Interviewer: The target is S-adenosylmethionine decarboxylase proenzyme from a Euryarchaeota archaeon: MSIGVHLVADLRGVSASKISKLPLMKEIMESAVKSGGLTKIRSHYHQFSPTGVSGVILLAESHLSFHTWPEYGFVALDIFTCGPTENAEAAFEYIIDKLSPVSVEYKKIERGAEFPRGVQKDKSQAAAAIS

The starting nanobody, numbered sequentially, is: QVQLQESGGGLVQAGGSLRLSCAASGRINYIFYMGWYRQAPGKERELVATISLSGRPKYADSVRGRFTIARDNAKNTVYLQMNSLNPEDTAVYYCNADIRTEDEPGLTDYWGQGTQVTVSS

Designer: All structures and outcomes here are computed, not measured.

Interviewer: Is valine in place of the nanobody's Arg100 favourable for binding?

Designer: No, it is predicted to be strongly unfavourable. Arg100, in CDR3, hydrogen-bonds to the backbone of target loop residues Ser100 and Pro101 and rests against target Val102. Valine's side chain cannot make those bonds, and no reliable complex emerges.

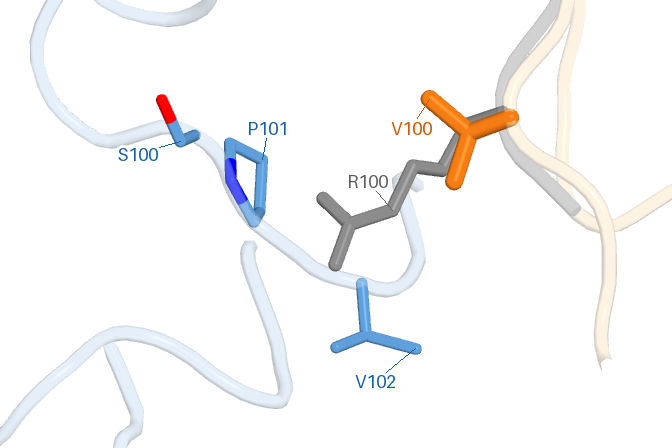
Valine in place of Arg100, overlaid on the earlier pose near target Ser100, Pro101 and Val102, with the old side chain gray, the new orange and the target blue. The close-ups each come from a single predicted structure, whose polar contacts are dashed; the description keeps to bonds found in a majority of the models.

Interviewer: Is tyrosine in place of Arg56 an upgrade?

Designer: It is a large predicted downgrade. This CDR2 arginine lies against the target helix at Glu86 and Ala90 and forms a salt bridge with its Glu93. Tyrosine lacks the charge, which may explain why its placement is uncertain.

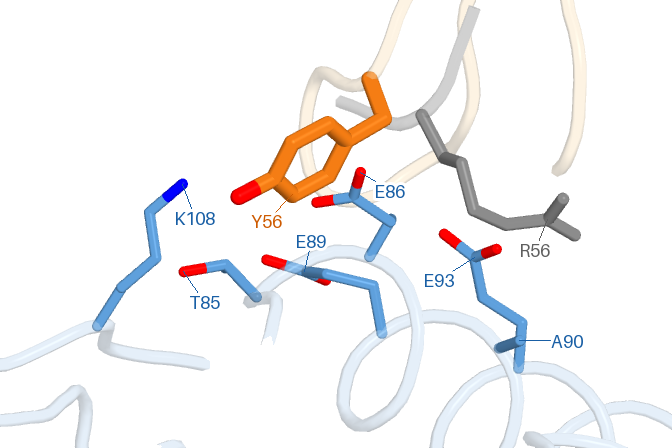
Tyrosine in place of Arg56, near target Glu86, Ala90 and Glu93.

Interviewer: Glycine in place of Phe32, with glutamate in place of Arg100: keep or cut?

Designer: Cut; modelled binding worsens sharply, with no dependable pose. Phe32, in CDR1, covers target Glu93, Ile96 and Asp97. Glycine removes that cover and glutamate cannot donate arginine's hydrogen bonds, so either could be responsible.

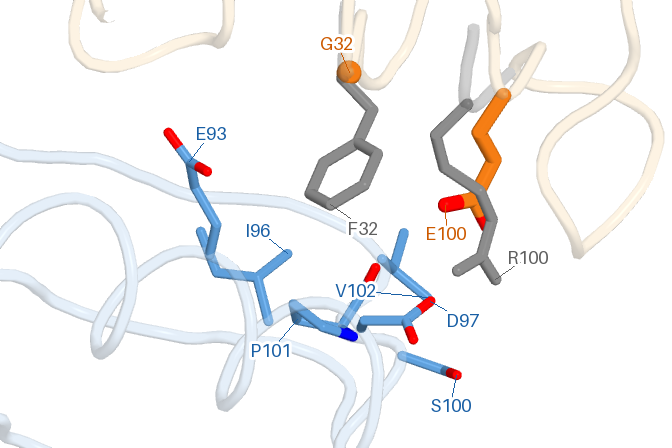
Glycine at 32 and glutamate at 100, overlaid on the earlier pose near target Ile96 and Pro101.

Interviewer: Does tryptophan in place of Arg100 help?

Designer: No, the prediction is far worse and the docking unresolved. Bulk apparently cannot replace arginine's flexible reach and multiple donors at the target loop.

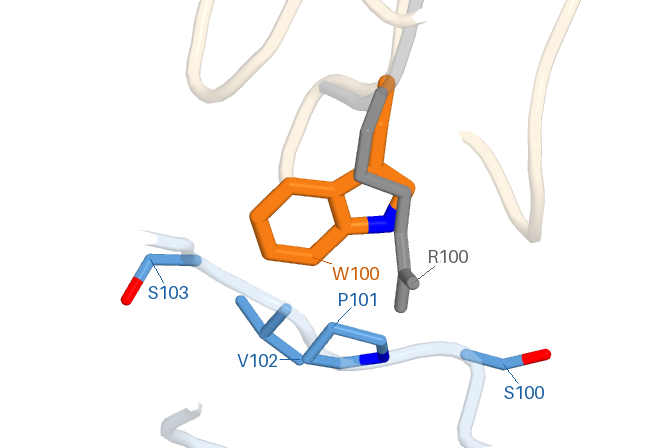
Tryptophan in place of Arg100, overlaid on the earlier pose near target Ser100 through Ser103.

Interviewer: Do tyrosine in place of Phe32 and arginine in place of Ser52 beat the incumbent, our best design so far?

Designer: No, they are a predicted downgrade. Tyr32 still touches target Ile96 and bonds to Glu93's backbone, but loses Asp97. In CDR2, Arg52 only leans on target Glu93, where serine made a hydrogen bond. Neighbouring contacts shift too, so the blame cannot be assigned.

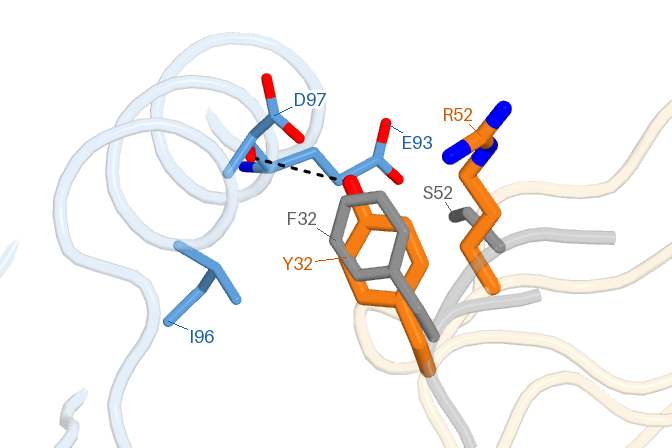
Tyrosine at 32 and arginine at 52, near target Glu93, Ile96 and Asp97.

Interviewer: Your call on serine in place of Asn29 and threonine in place of Tyr30?

Designer: Cut; expected binding falls steeply, without a trustworthy pose. In CDR1, Asn29 bonds to target Val102's backbone. Tyr30 bonds to target Pro101's backbone and spreads across Ile96 and Pro101 through Val104. The shorter pair probably cannot span that surface.

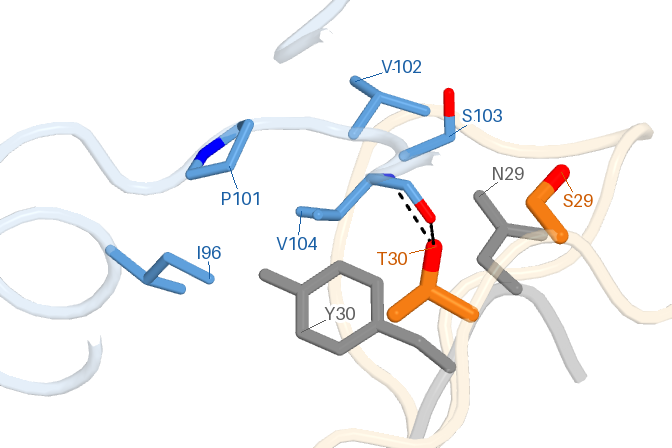
Serine at 29 and threonine at 30, near target Ile96 and Pro101 through Val104.

Interviewer: Is lysine in place of Arg56 favourable?

Designer: No, it is computed to be far worse, and the complex is uncertain. Charge alone seems insufficient: arginine's broad, flat tip may be needed to engage target Glu93 while lying along the helix.

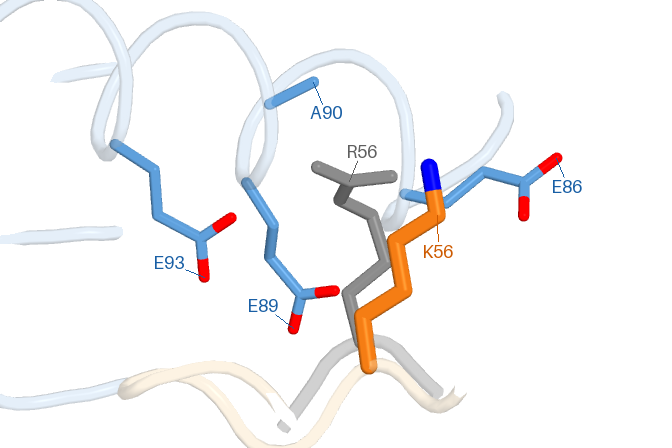
Lysine in place of Arg56, near target Glu86, Glu89 and Glu93.

Interviewer: Are proline in place of Ser52 and tyrosine in place of Leu53 an upgrade?

Designer: No, a large predicted downgrade, with no settled pose. Leu53 nestles against the target strand at Tyr106 and bonds to it through the backbone. Proline loses serine's hydroxyl and might distort CDR2, or tyrosine might crowd the strand.

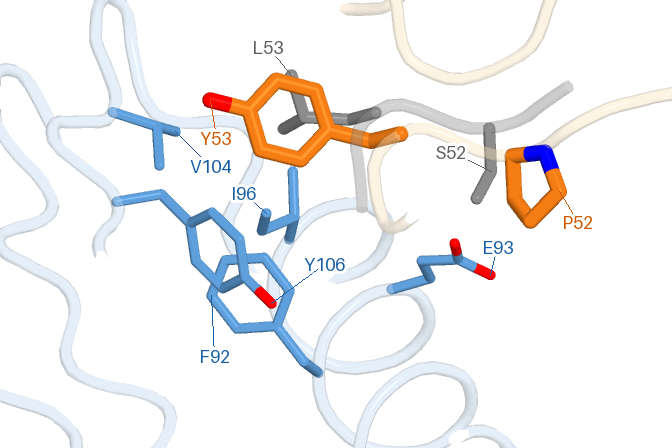
Proline at 52 and tyrosine at 53, near target Glu93, Val104 and Tyr106.

Interviewer: Asparagine in place of Phe32: keep or cut?

Designer: Cut; predicted binding is much worse and the arrangement unreliable. A small polar amide is probably a poor cover for the target's hydrophobic Ile96.

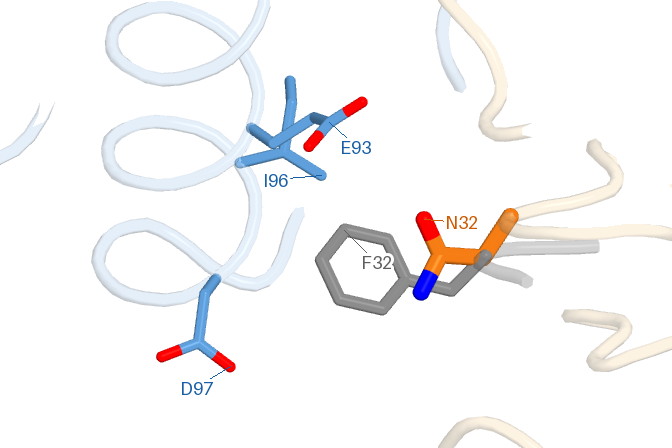
Asparagine in place of Phe32, near target Glu93, Ile96 and Asp97.

Interviewer: Is tyrosine in place of Ser52 favourable?

Designer: Yes, it is predicted to be favourable and becomes the incumbent. The hydrogen bond to target Glu93 goes, but tyrosine still lies against that residue, and the nanobody's Arg56 gains contact with target Glu89. Broader packing may outweigh the lost bond.

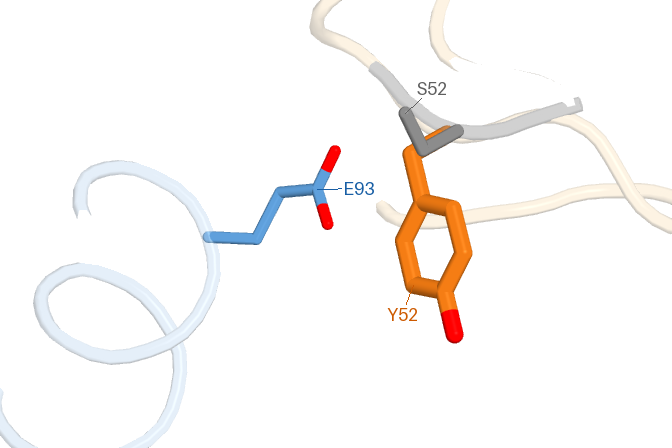
Tyrosine in place of Ser52, beside target Glu93.

Interviewer: Does leucine in place of Ser54 improve on that?

Designer: It is a sideways move in the predictions, so serine stays. Leucine keeps this CDR2 position's backbone bond to target Lys108 and adds packing on Phe92, but gives up the hydrogen bond to Glu93. Gains and losses plausibly cancel.

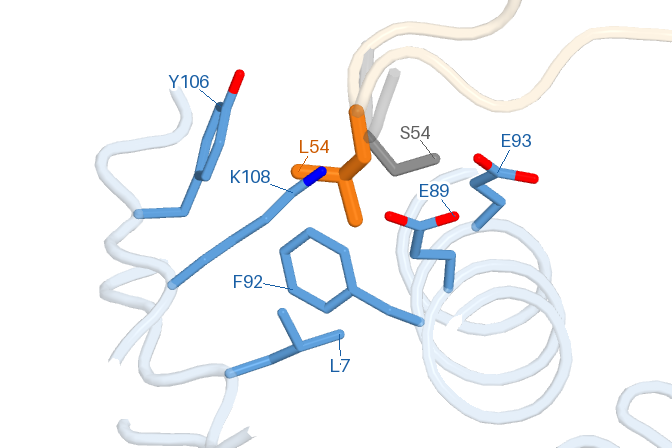
Leucine in place of Ser54, near target Phe92, Glu93 and Lys108.

Interviewer: What about methionine in place of Arg100 with tyrosine in place of Leu107?

Designer: Cut; computed binding drops heavily, leaving no credible pose. Leu107, in CDR3, only grazes target Asp97. Methionine has length but no side-chain donors, which fits the earlier Arg100 results, though tyrosine may contribute.

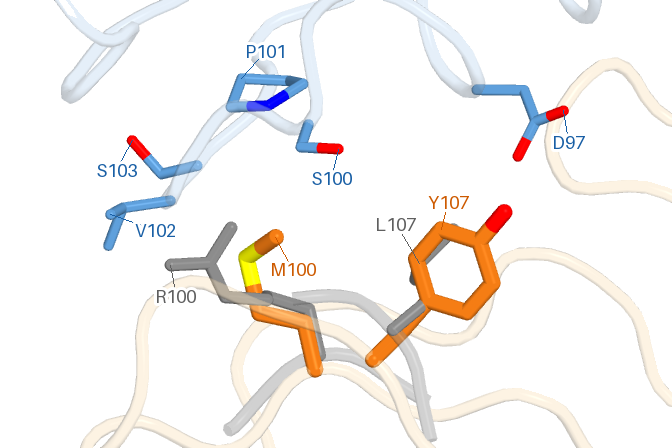
Methionine at 100 and tyrosine at 107, overlaid on the earlier pose near target Asp97 and Pro101.

Interviewer: Is threonine in place of Ser54 favourable?

Designer: Yes, modelled binding improves, and it joins Tyr52 in the incumbent. Threonine keeps the bonds to target Glu93 and Lys108 while trading contact with Tyr106 for Phe92. Its methyl seems to add packing without sacrificing the hydroxyl.

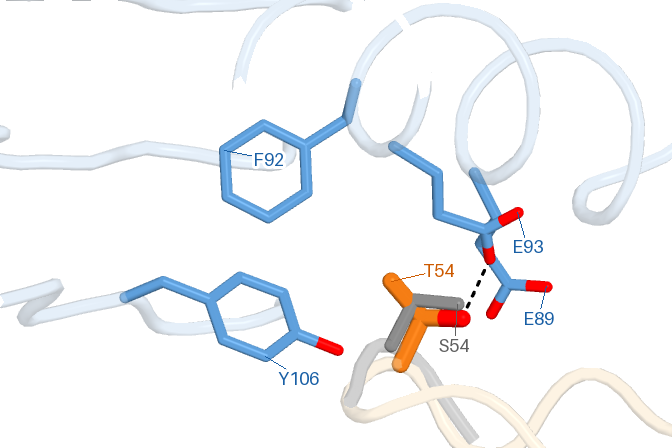
Threonine in place of Ser54, near target Glu89, Phe92 and Glu93.

Interviewer: Is asparagine in place of Thr54 an upgrade?

Designer: No, a large predicted downgrade, with the docking in doubt. Its amide may offer neither a hydroxyl's geometry toward target Glu93 nor leucine's nonpolar surface for Phe92.

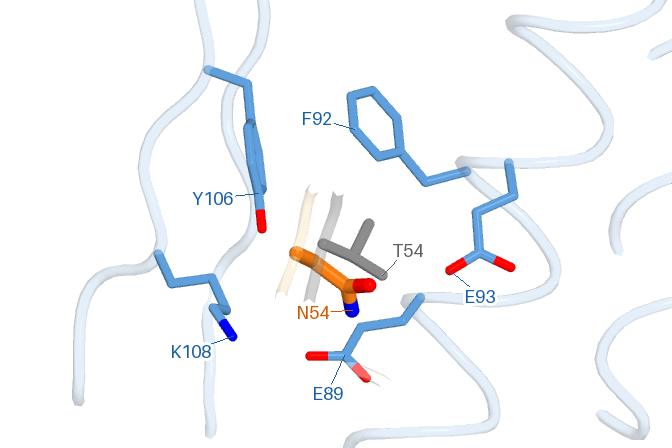
Asparagine in place of Thr54, overlaid on the earlier pose near target Phe92 and Glu93.

Interviewer: Isoleucine in place of Leu53: keep, cut or indifferent?

Designer: Indifferent; expected binding is about flat, so leucine stays. Leucine touches target Ile96 in this model, and isoleucine touches Val104 instead, exchanging one hydrophobic contact for another.

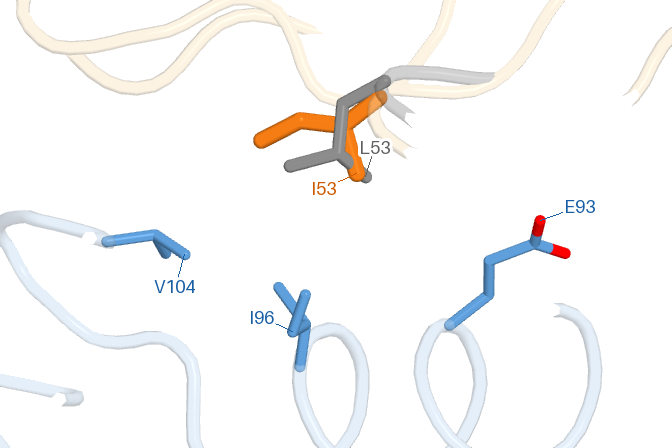
Isoleucine in place of Leu53, near target Ile96 and Val104.

Interviewer: Are valine in place of Arg100 and arginine in place of Glu104 favourable?

Designer: No, they are predicted to be strongly unfavourable. Valine still meets target Val102 but loses the bond to Pro101. CDR3 position 104 makes no lasting contact either way, so the new arginine apparently cannot compensate.

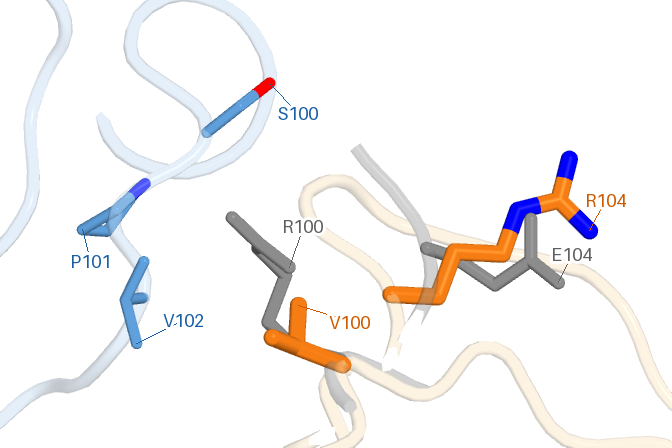
Valine at 100 and arginine at 104, with target Ser100, Pro101 and Val102.

Interviewer: Do leucine in place of Phe32 and threonine in place of Pro57 beat the incumbent?

Designer: Yes, they are a predicted upgrade, and both carry forward. Leu32 covers the same target residues as phenylalanine, while position 57, in CDR2, has no steady contact before or after. The nanobody's Arg100 regains its bond to target Ser100 and presses on Pro101, and its Leu107 reaches target Ile96. CDR3 may sit closer, but neither substitution can be credited alone.

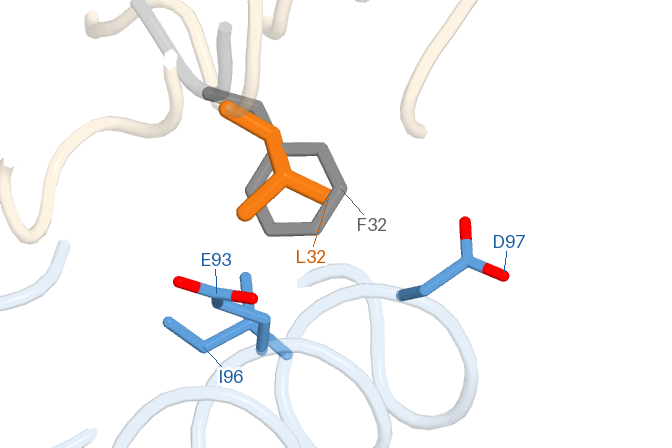
Leucine in place of Phe32, near target Glu93, Ile96 and Asp97.

Interviewer: Your call on valine in place of Leu53 with isoleucine in place of Arg100?

Designer: Cut; modelled binding is far worse. Val53 loses the bond and packing that leucine has here with target Tyr106. Ile100 retains only target Val102, without the loop hydrogen bonds. Both losses may matter.

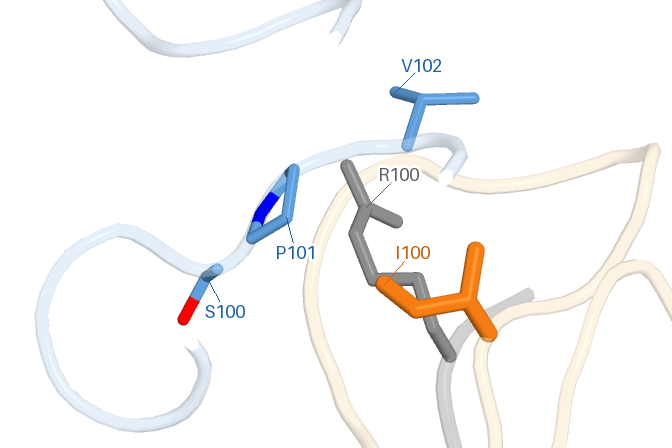
Isoleucine in place of Arg100, near target Ser100, Pro101 and Val102.

Interviewer: Which design comes out best?

Designer: The one with Leu32, Tyr52, Thr54 and Thr57, confidently modelled and predicted to bind far better than the start: QVQLQESGGGLVQAGGSLRLSCAASGRINYILYMGWYRQAPGKERELVATIYLTGRTKYADSVRGRFTIARDNAKNTVYLQMNSLNPEDTAVYYCNADIRTEDEPGLTDYWGQGTQVTVSS

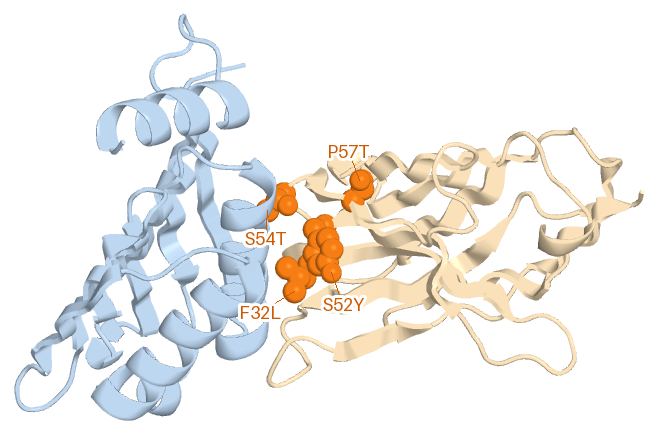
The final complex, with the target pale blue, the nanobody pale orange and the changed side chains as orange spheres.

Interviewer: What does this target want from a binder?

Designer: The predictions favour two arginines on the nanobody: Arg56 for the acidic helix around target Glu93, and Arg100 for the backbone of the target loop at Ser100 and Pro101. Every design replacing either fares far worse, even with lysine at 56. They also favour keeping Asn29 and Tyr30 against the neighbouring strand, although those are only changed together.

Elsewhere on the nanobody, they favour a hydrophobic side chain at 32 over target Ile96, tyrosine at 52 against target Glu93, and leucine or isoleucine at 53. At 54, threonine does best, offering a hydroxyl to target Glu93 and packing on Phe92. They argue against asparagine at 32 or 54, and against giving up the arginines' polar contacts for hydrophobic bulk.